Side-chain swaps in a minibinder against a Comamonadaceae toxin

Target, a toxin from Comamonadaceae or possibly one domain of it: MAVAPGIKPRGLMPAADETDLTCAYNAHVKAPKLFNWSPEKNQLLLRERGISFERIVFEIASGNELAVLEHPNQDSYPGQKISMVQVDEYVYAVPFIETETELFLKTIIPSRKATRQYRR

Starting binder, 74 residues: SEAKLILENFLRSLAGILNNAETQEEASRIAIRKMRELGMTRDDYLVVRDRASEIDEDFADTLEDVFMEHYDEF

The predicted pose of the binder on its target:
């Protein structure tokens, strides 16, 4: 049984204890995939933009992943998605590739549009 | 430096690109194509986007949409 992750952005929590109403009759929750990234890209982002993939992962775990979108160009980038993550007063677009075992974070791009549209 | 001059000259062209295109989507695709042809980086794009927002916020939004279709190419 996978640990119940805090990765769901809306925090829709089932009433768990007595009957466990999480999709009450279907236990198809899978273990959370691990985040990964290029260490070299991470250092570049930290040096040049003051933000790291570790901070992104922390904010996702804290409930600040506001949306996950499909990449608009699926012909060229099949399977790529974009996580919209709030960090302080800004929302970042975080493209990632999902494999069977991991979520590989590609970069962190500050988004004026997403900040205006999604910021809480 | 030469890269800095390229960026500064491109920034001066943005209003003209917007004004001469029929739509903001067309303007945005022209701008993205020119940035790629000039060898501009993702960091350069962020500067361009911020300048575009000073001209017209909807143009900056459209530019960001087009950029996200092509970000791996920068």

The binder met the toxin with its third and fourth helices. At the centre of the site lay the target's nonpolar I109 and P110, in a loop leading through S111 to a helix bearing the positively charged R112, K113 and R116. Target K41, E48 and R49 formed another charged patch, while Y77, Q80, P95 and K106 received the end of binder helix 4. All structures and binding effects described here came from computation, not measurement.

1. The first mutant was E57->F + E64->K. Binder E57 had formed salt bridges with target R112 and R116, and E64 had hydrogen-bonded to target S111 and the backbone of R112. The predicted grip loosened. No reliable pose emerged, but removing two acids and adding a positive charge plausibly suited this basic patch poorly.

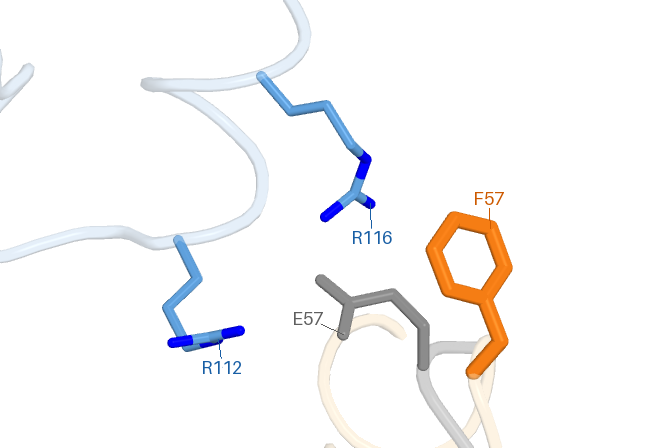
E57->F laid onto the earlier pose, with the old side chain gray, the new one orange, and target R112 and R116 blue. Here and below, any dashes link polar atoms that lie close in one sampled model; the description keeps to bonds found in a majority of the models.

2. D65->Q + D72->V replaced two acids on helix 4: D65 had paired with target K113, and D72 with target K106 while resting against Y77. The swaps seemed to diminish predicted affinity greatly. The binder could not be placed with confidence, so lost charge attraction was only a likely reason.

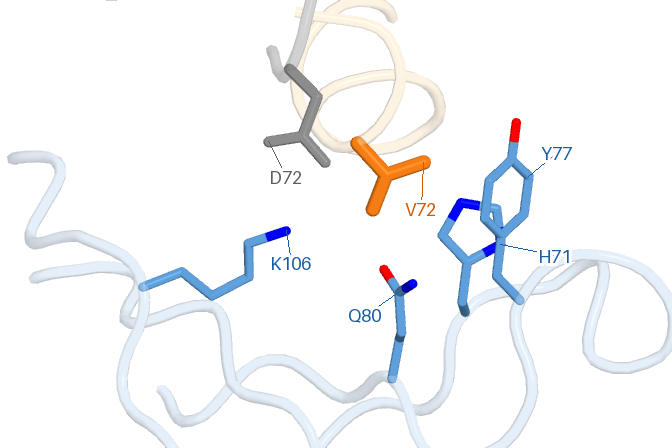
D72->V beside target H71, Y77, Q80 and K106.

3. R49->E + D72->N altered binder R49, which had hydrogen-bonded to the target's P110 backbone and lain against the like-charged R112, along with D72, the partner of target K106 and Y77. Modelled binding was about the same, and the starting design was kept. E49 still touched target R112, while N72 leaned on Y77 and hydrogen-bonded to H71. Gains and losses may have cancelled.

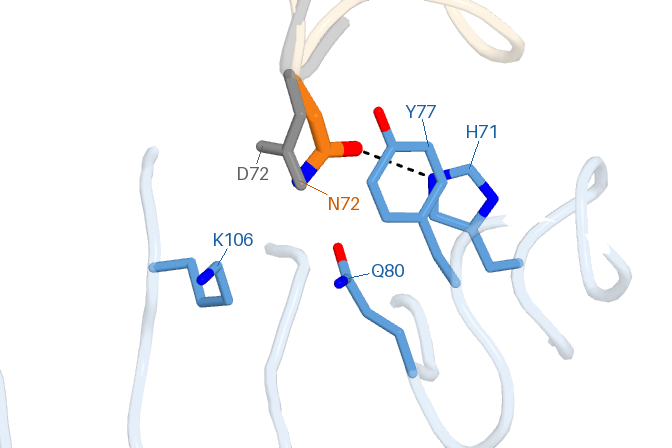
D72->N among target H71, Y77, Q80 and K106.

4. E64->Y put an aromatic ring where the binder's glutamate had hydrogen-bonded to target S111 and the R112 backbone. This mutant was expected to bind more weakly than the starting design. Its pose was uncertain, but the single swap suggested that a bulky phenol could not stand in for a carboxylate accepting hydrogen bonds.

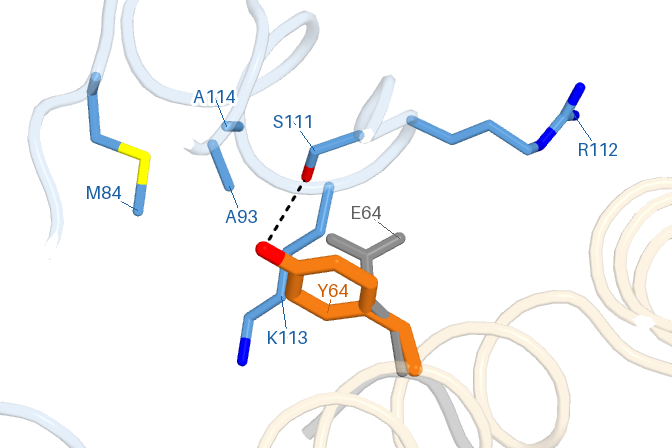
E64->Y near target M84, A93, S111, R112 and K113.

5. L46->I + D50->E made conservative changes on helix 3, where L46 had rested on target P110 and D50 had only grazed target R112. Predicted recognition was essentially intact, and neither swap was kept. I46 still met P110 and the longer E50 formed a salt bridge with R112, but binder R49 and E64 lost hydrogen bonds to the target backbone, perhaps offsetting that gain.

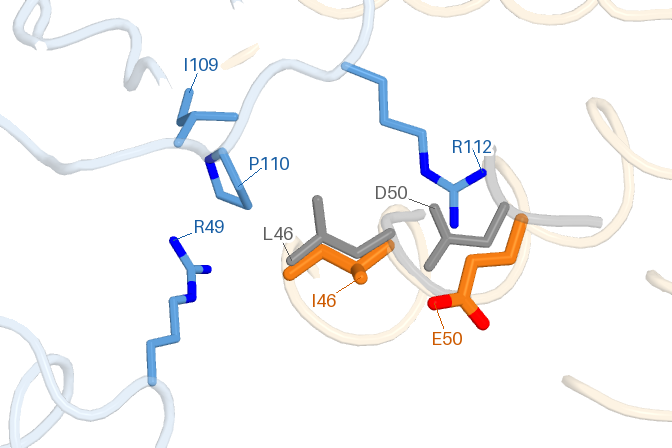
L46->I + D50->E with target R49, I109, P110 and R112.

6. L46->Y + E69->D enlarged the leucine lying on target P110 and shortened a helix 4 glutamate that had only brushed target H71, P72, N73 and Y77. Interaction was predicted to be strongly favoured, and this became the best design so far. Y46 reached target R49 as well as P110. D69 hydrogen-bonded to target N73 and made a backbone hydrogen bond with Y77, although binder D72 lost its salt bridge to K106. A closer fit at either position could have supplied the gain.

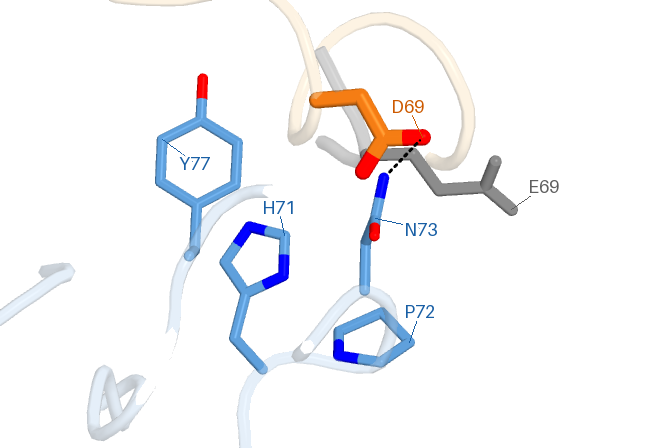
E69->D beside target H71, P72, N73 and Y77.

7. The binder was next altered by R49->S + D72->F. Its R49 had contacted target R112 and the P110 backbone, and D72 had hydrogen-bonded to target Y77. The computed grip loosened sharply. S49 scarcely reached R112, while F72 settled against target H71, Q80, P95 and F96. The pose shifted and binder E57 lost its bridge to R112, suggesting that the new packing did not repay the disturbance elsewhere.

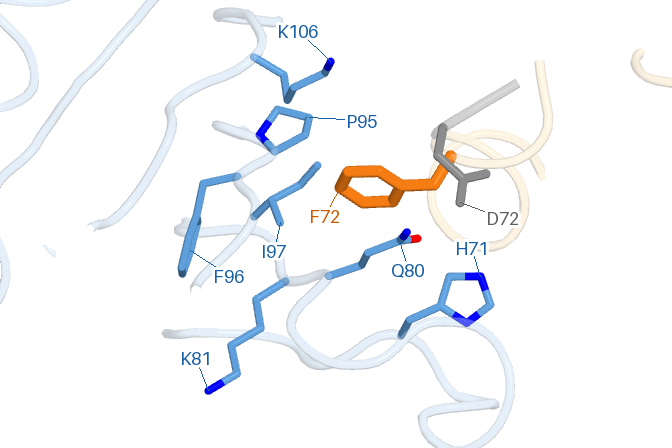
D72->F near target H71, Q80, P95 and F96, with the old binder laid onto the new pose.

8. D69->E restored the longer acid where aspartate had hydrogen-bonded with target N73 and Y77. It seemed to leave predicted affinity intact, and D69 stayed. E69 lost the hydrogen bond to N73 but still lay against it and kept the backbone bond with Y77. That N73 bond therefore looked dispensable, pointing to Y46 as the likelier source of the gain in mutant 6.

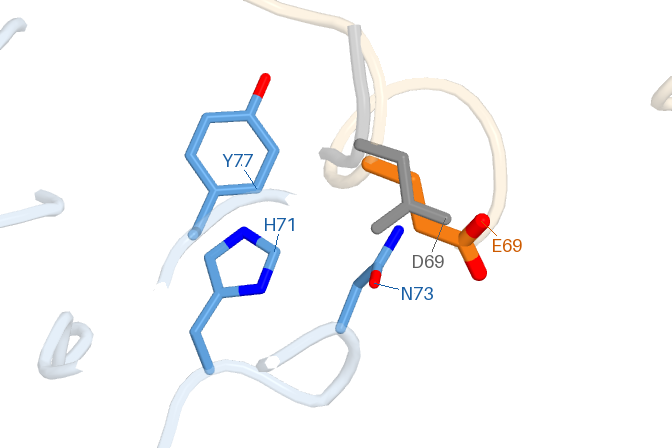
D69->E with target H71, N73 and Y77.

9. E64->V removed the carboxylate that by now hydrogen-bonded to target S111 and the backbones of R112 and K113. The mutant was modelled as a far weaker binder than the best design so far, and had no dependable pose. Backbone NH groups at the start of a helix often welcome an acid, and valine could offer them no side-chain acceptor.

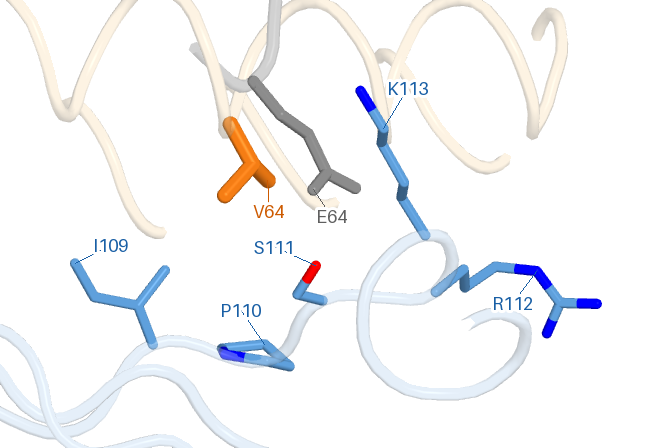
E64->V beside target I109, P110, S111, R112 and K113.

10. S53->D placed a charge on helix 3 where serine had hydrogen-bonded to target R112. The mutant was expected to bind about as tightly and was not adopted. D53 formed a salt bridge with R112, but binder E57 lost its own, so the arginine appeared simply to have traded partners.

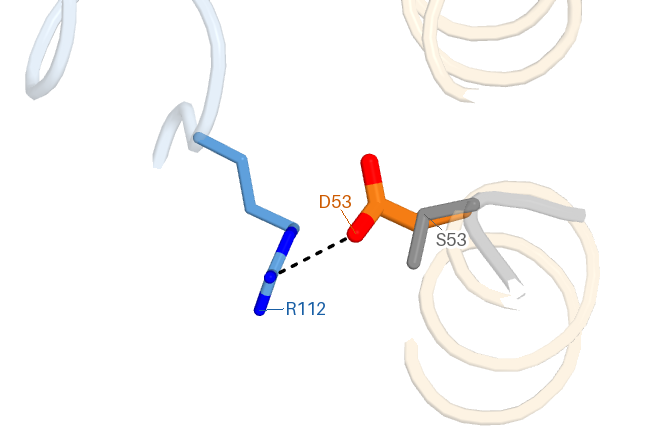
S53->D next to target R112.

11. Y46->F + D50->S took the hydroxyl from the ring lying on target R49 and P110, and removed an acid that now bridged to target R112. Predicted recognition was much poorer. F46 kept both packing partners, whereas S50 hardly touched R112, and binder S53 and E57 also lost their bonds to it. The unravelling around R112 was a plausible cause, though the swaps were not separated.

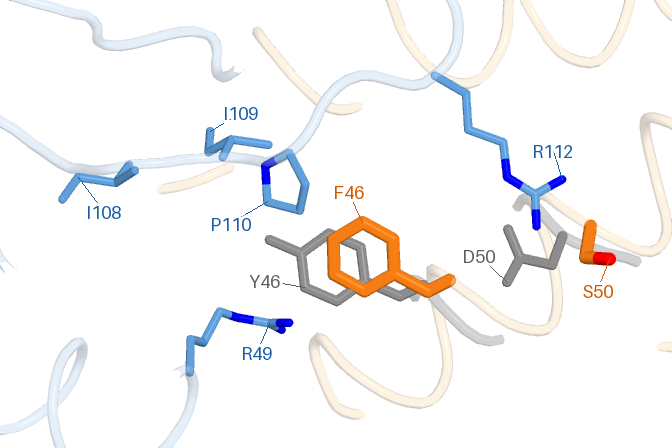
Y46->F + D50->S with target R49, I109, P110 and R112.

12. E64->Y + Y71->I changed two helix 4 residues. E64 had held target S111, R112 and K113, while Y71 had nestled among target Y77, P95, K106, T107 and I109 and hydrogen-bonded to Q80. Interaction was predicted to be strongly disfavoured, and no trustworthy pose was found. Since E64->Y had already done harm alone, the cost of losing the ring at 71 remained unknown.

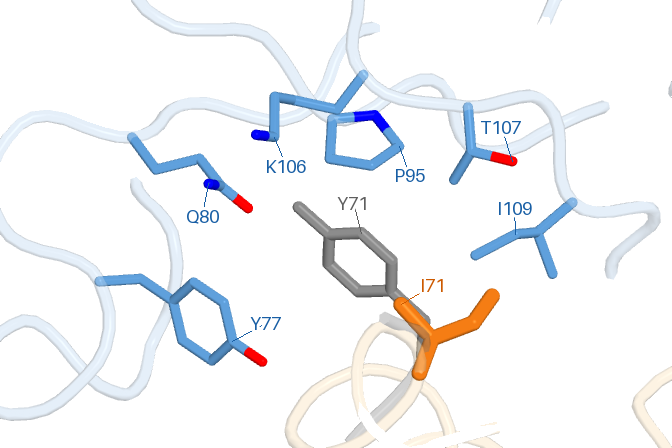
Y71->I laid onto the earlier pose, among target Y77, Q80, P95, K106, T107 and I109.

13. Q24->K altered a glutamine on binder helix 2 that had no lasting contact with the target. The predicted grip tightened, and K24 joined Y46 and D69 in the best design so far. The lysine made no lasting contact either, so the interface did not explain the gain.

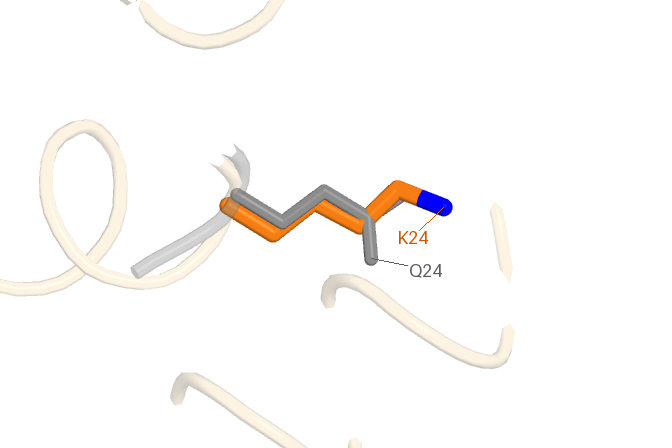
Q24->K, with no target residue close enough to be drawn.

14. R42->E + R49->E reversed two charges on helix 3. Binder R42 had sat near the like-charged target K41 and hydrogen-bonded to T107, while binder R49 had contacted target R112 and the P110 backbone. The pair seemed to diminish computed affinity severely. Yet E42 bridged to K41 and kept the T107 bond, and E49 bridged to R112. Losing the P110 backbone bond may have mattered, but mutant 3 had tolerated that, so the contacts gave no full explanation.

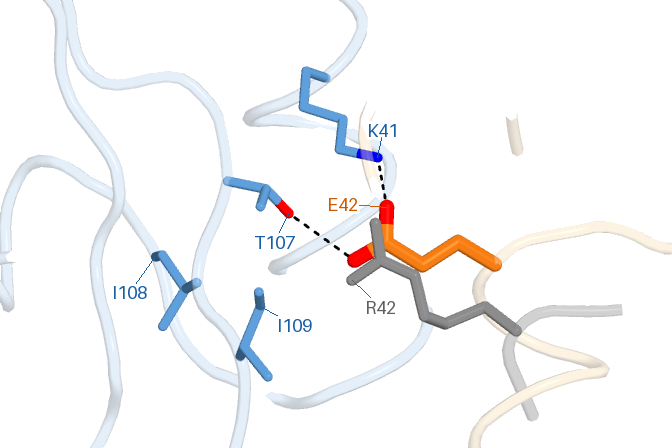
R42->E beside target K41, T107, I108 and I109.

15. D61->W + F67->W introduced tryptophans on helix 4, where D61 had paired with target R116 and touched K113, and F67 had rested on target I109. This was a far weaker predicted binder than the best design so far. Without a reliable pose, lost charge pairing and crowding by the large rings both remained possible causes.

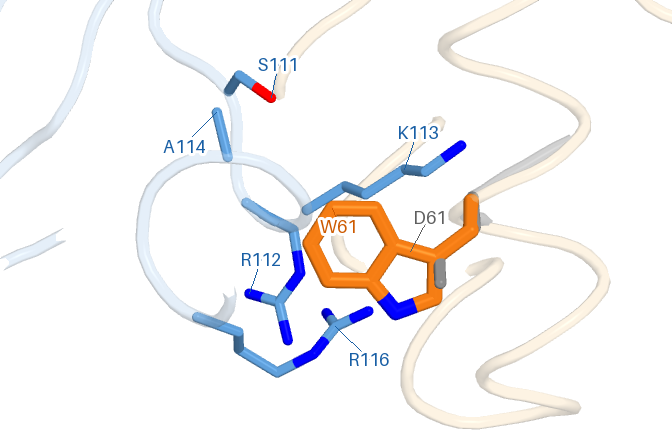
D61->W laid onto the earlier pose, near target S111, R112, K113 and R116.

16. H70->M replaced a helix 4 histidine that had only skimmed target Y77. The mutant was expected to bind much more weakly. M70 was just as marginal to the interface, and elsewhere binder R42 and M68 even gained contacts with target I108 and A93, respectively. These changes did not account for the drop.

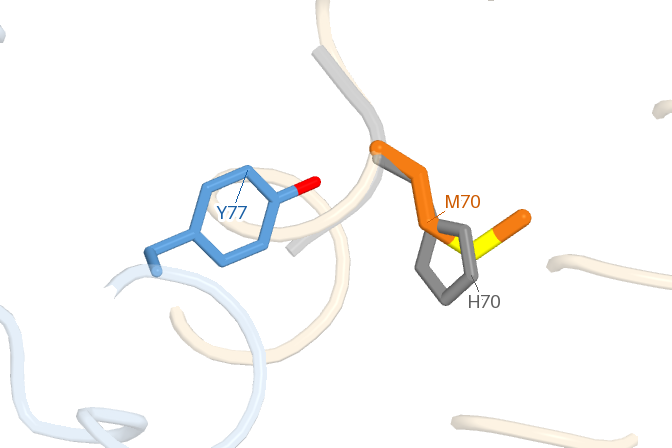
H70->M near target Y77.

17. R42->E + Y46->L changed the arginine that had bonded to target T107 beside the like-charged K41, and the tyrosine lying on target R49 and P110. Predicted recognition was better, and both swaps were carried forward. E42 formed salt bridges with target K41 and R49, kept the T107 bond and pressed against I109, while L46 retained both of the tyrosine's partners. Turning repulsion into attraction probably helped, but mutant 14 had also carried E42, so any benefit seemed to depend on its neighbours.

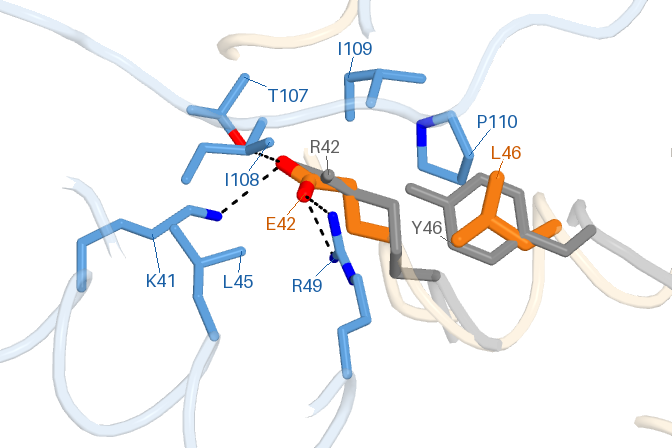
R42->E + Y46->L with target K41, L45, R49, T107, I109 and P110.

18. D43->P + D65->S removed two binder acids: D43 had bridged to target R49 while lying against the like-charged E48, and D65 had bridged to target K113. Interaction was predicted to be disfavoured. P43 made only glancing contact and S65 none that persisted. The lost salt bridges probably outweighed any relief near E48, and proline may also have strained helix 3.

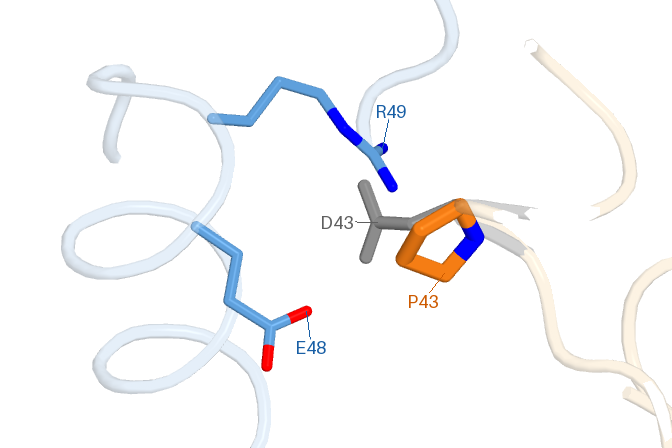
D43->P beside target E48 and R49.

19. D61->R reversed the charge of the binder residue that had touched target K113 and paired with R116. The modelled grip loosened greatly. R61 now faced R116 with a like charge, and binder S53, M68 and Y71 each lost some packing. Repulsion in place of a salt bridge was the likely reason.

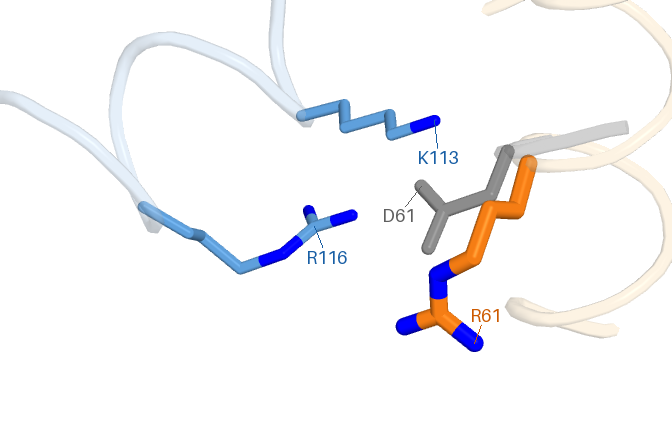
D61->R with target K113 and R116.

The best design overall was mutant 17, predicted to bind far better than the start and with a confidently modelled interface. It carried Q24->K + R42->E + E69->D, position 46 having returned to leucine.

Final binder: SEAKLILENFLRSLAGILNNAETKEEASRIAIRKMRELGMTEDDYLVVRDRASEIDEDFADTLEDVFMDHYDEF

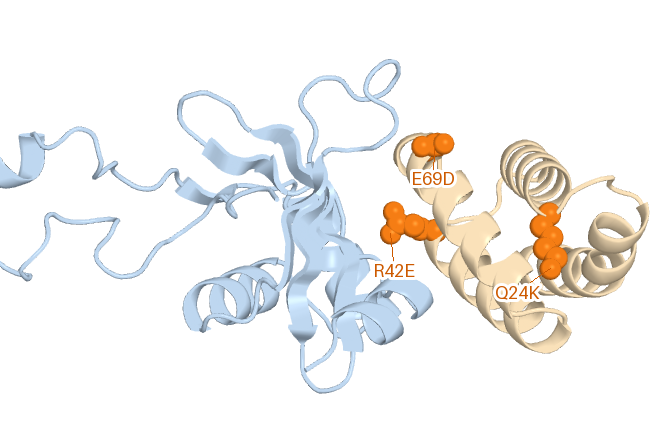
The whole final complex, with the target pale blue, the binder pale orange and the side chains that differ from the start as orange spheres.

The predictions favoured an acidic binder face around a modest nonpolar centre. The clearest preferences, each tested by single swaps, were for glutamate at 64, hydrogen-bonding to target S111 and the adjoining backbone, and for aspartate over arginine at 61, opposite target R116. Binder D50, E57 and D65 completed the pairing with that basic helix, while E42 and D43 met the target's K41 and R49 patch, though evidence for these came from paired swaps.

Between the charges, the favoured designs had leucine or tyrosine at 46 against target P110, F67 on target I109, and Y71 against target P95 with a hydrogen bond to Q80. They kept binder R49 at the P110 backbone and accepted either acid at 69. K24 and H70 were preferred for reasons the contacts did not reveal.

The predictions argued against replacing E64, adding positive charge opposite the basic helix, or trading interface acids for bulky hydrophobic residues. Further acids around target R112 brought no predicted gain, so a new salt bridge was best judged together with the contacts it displaced.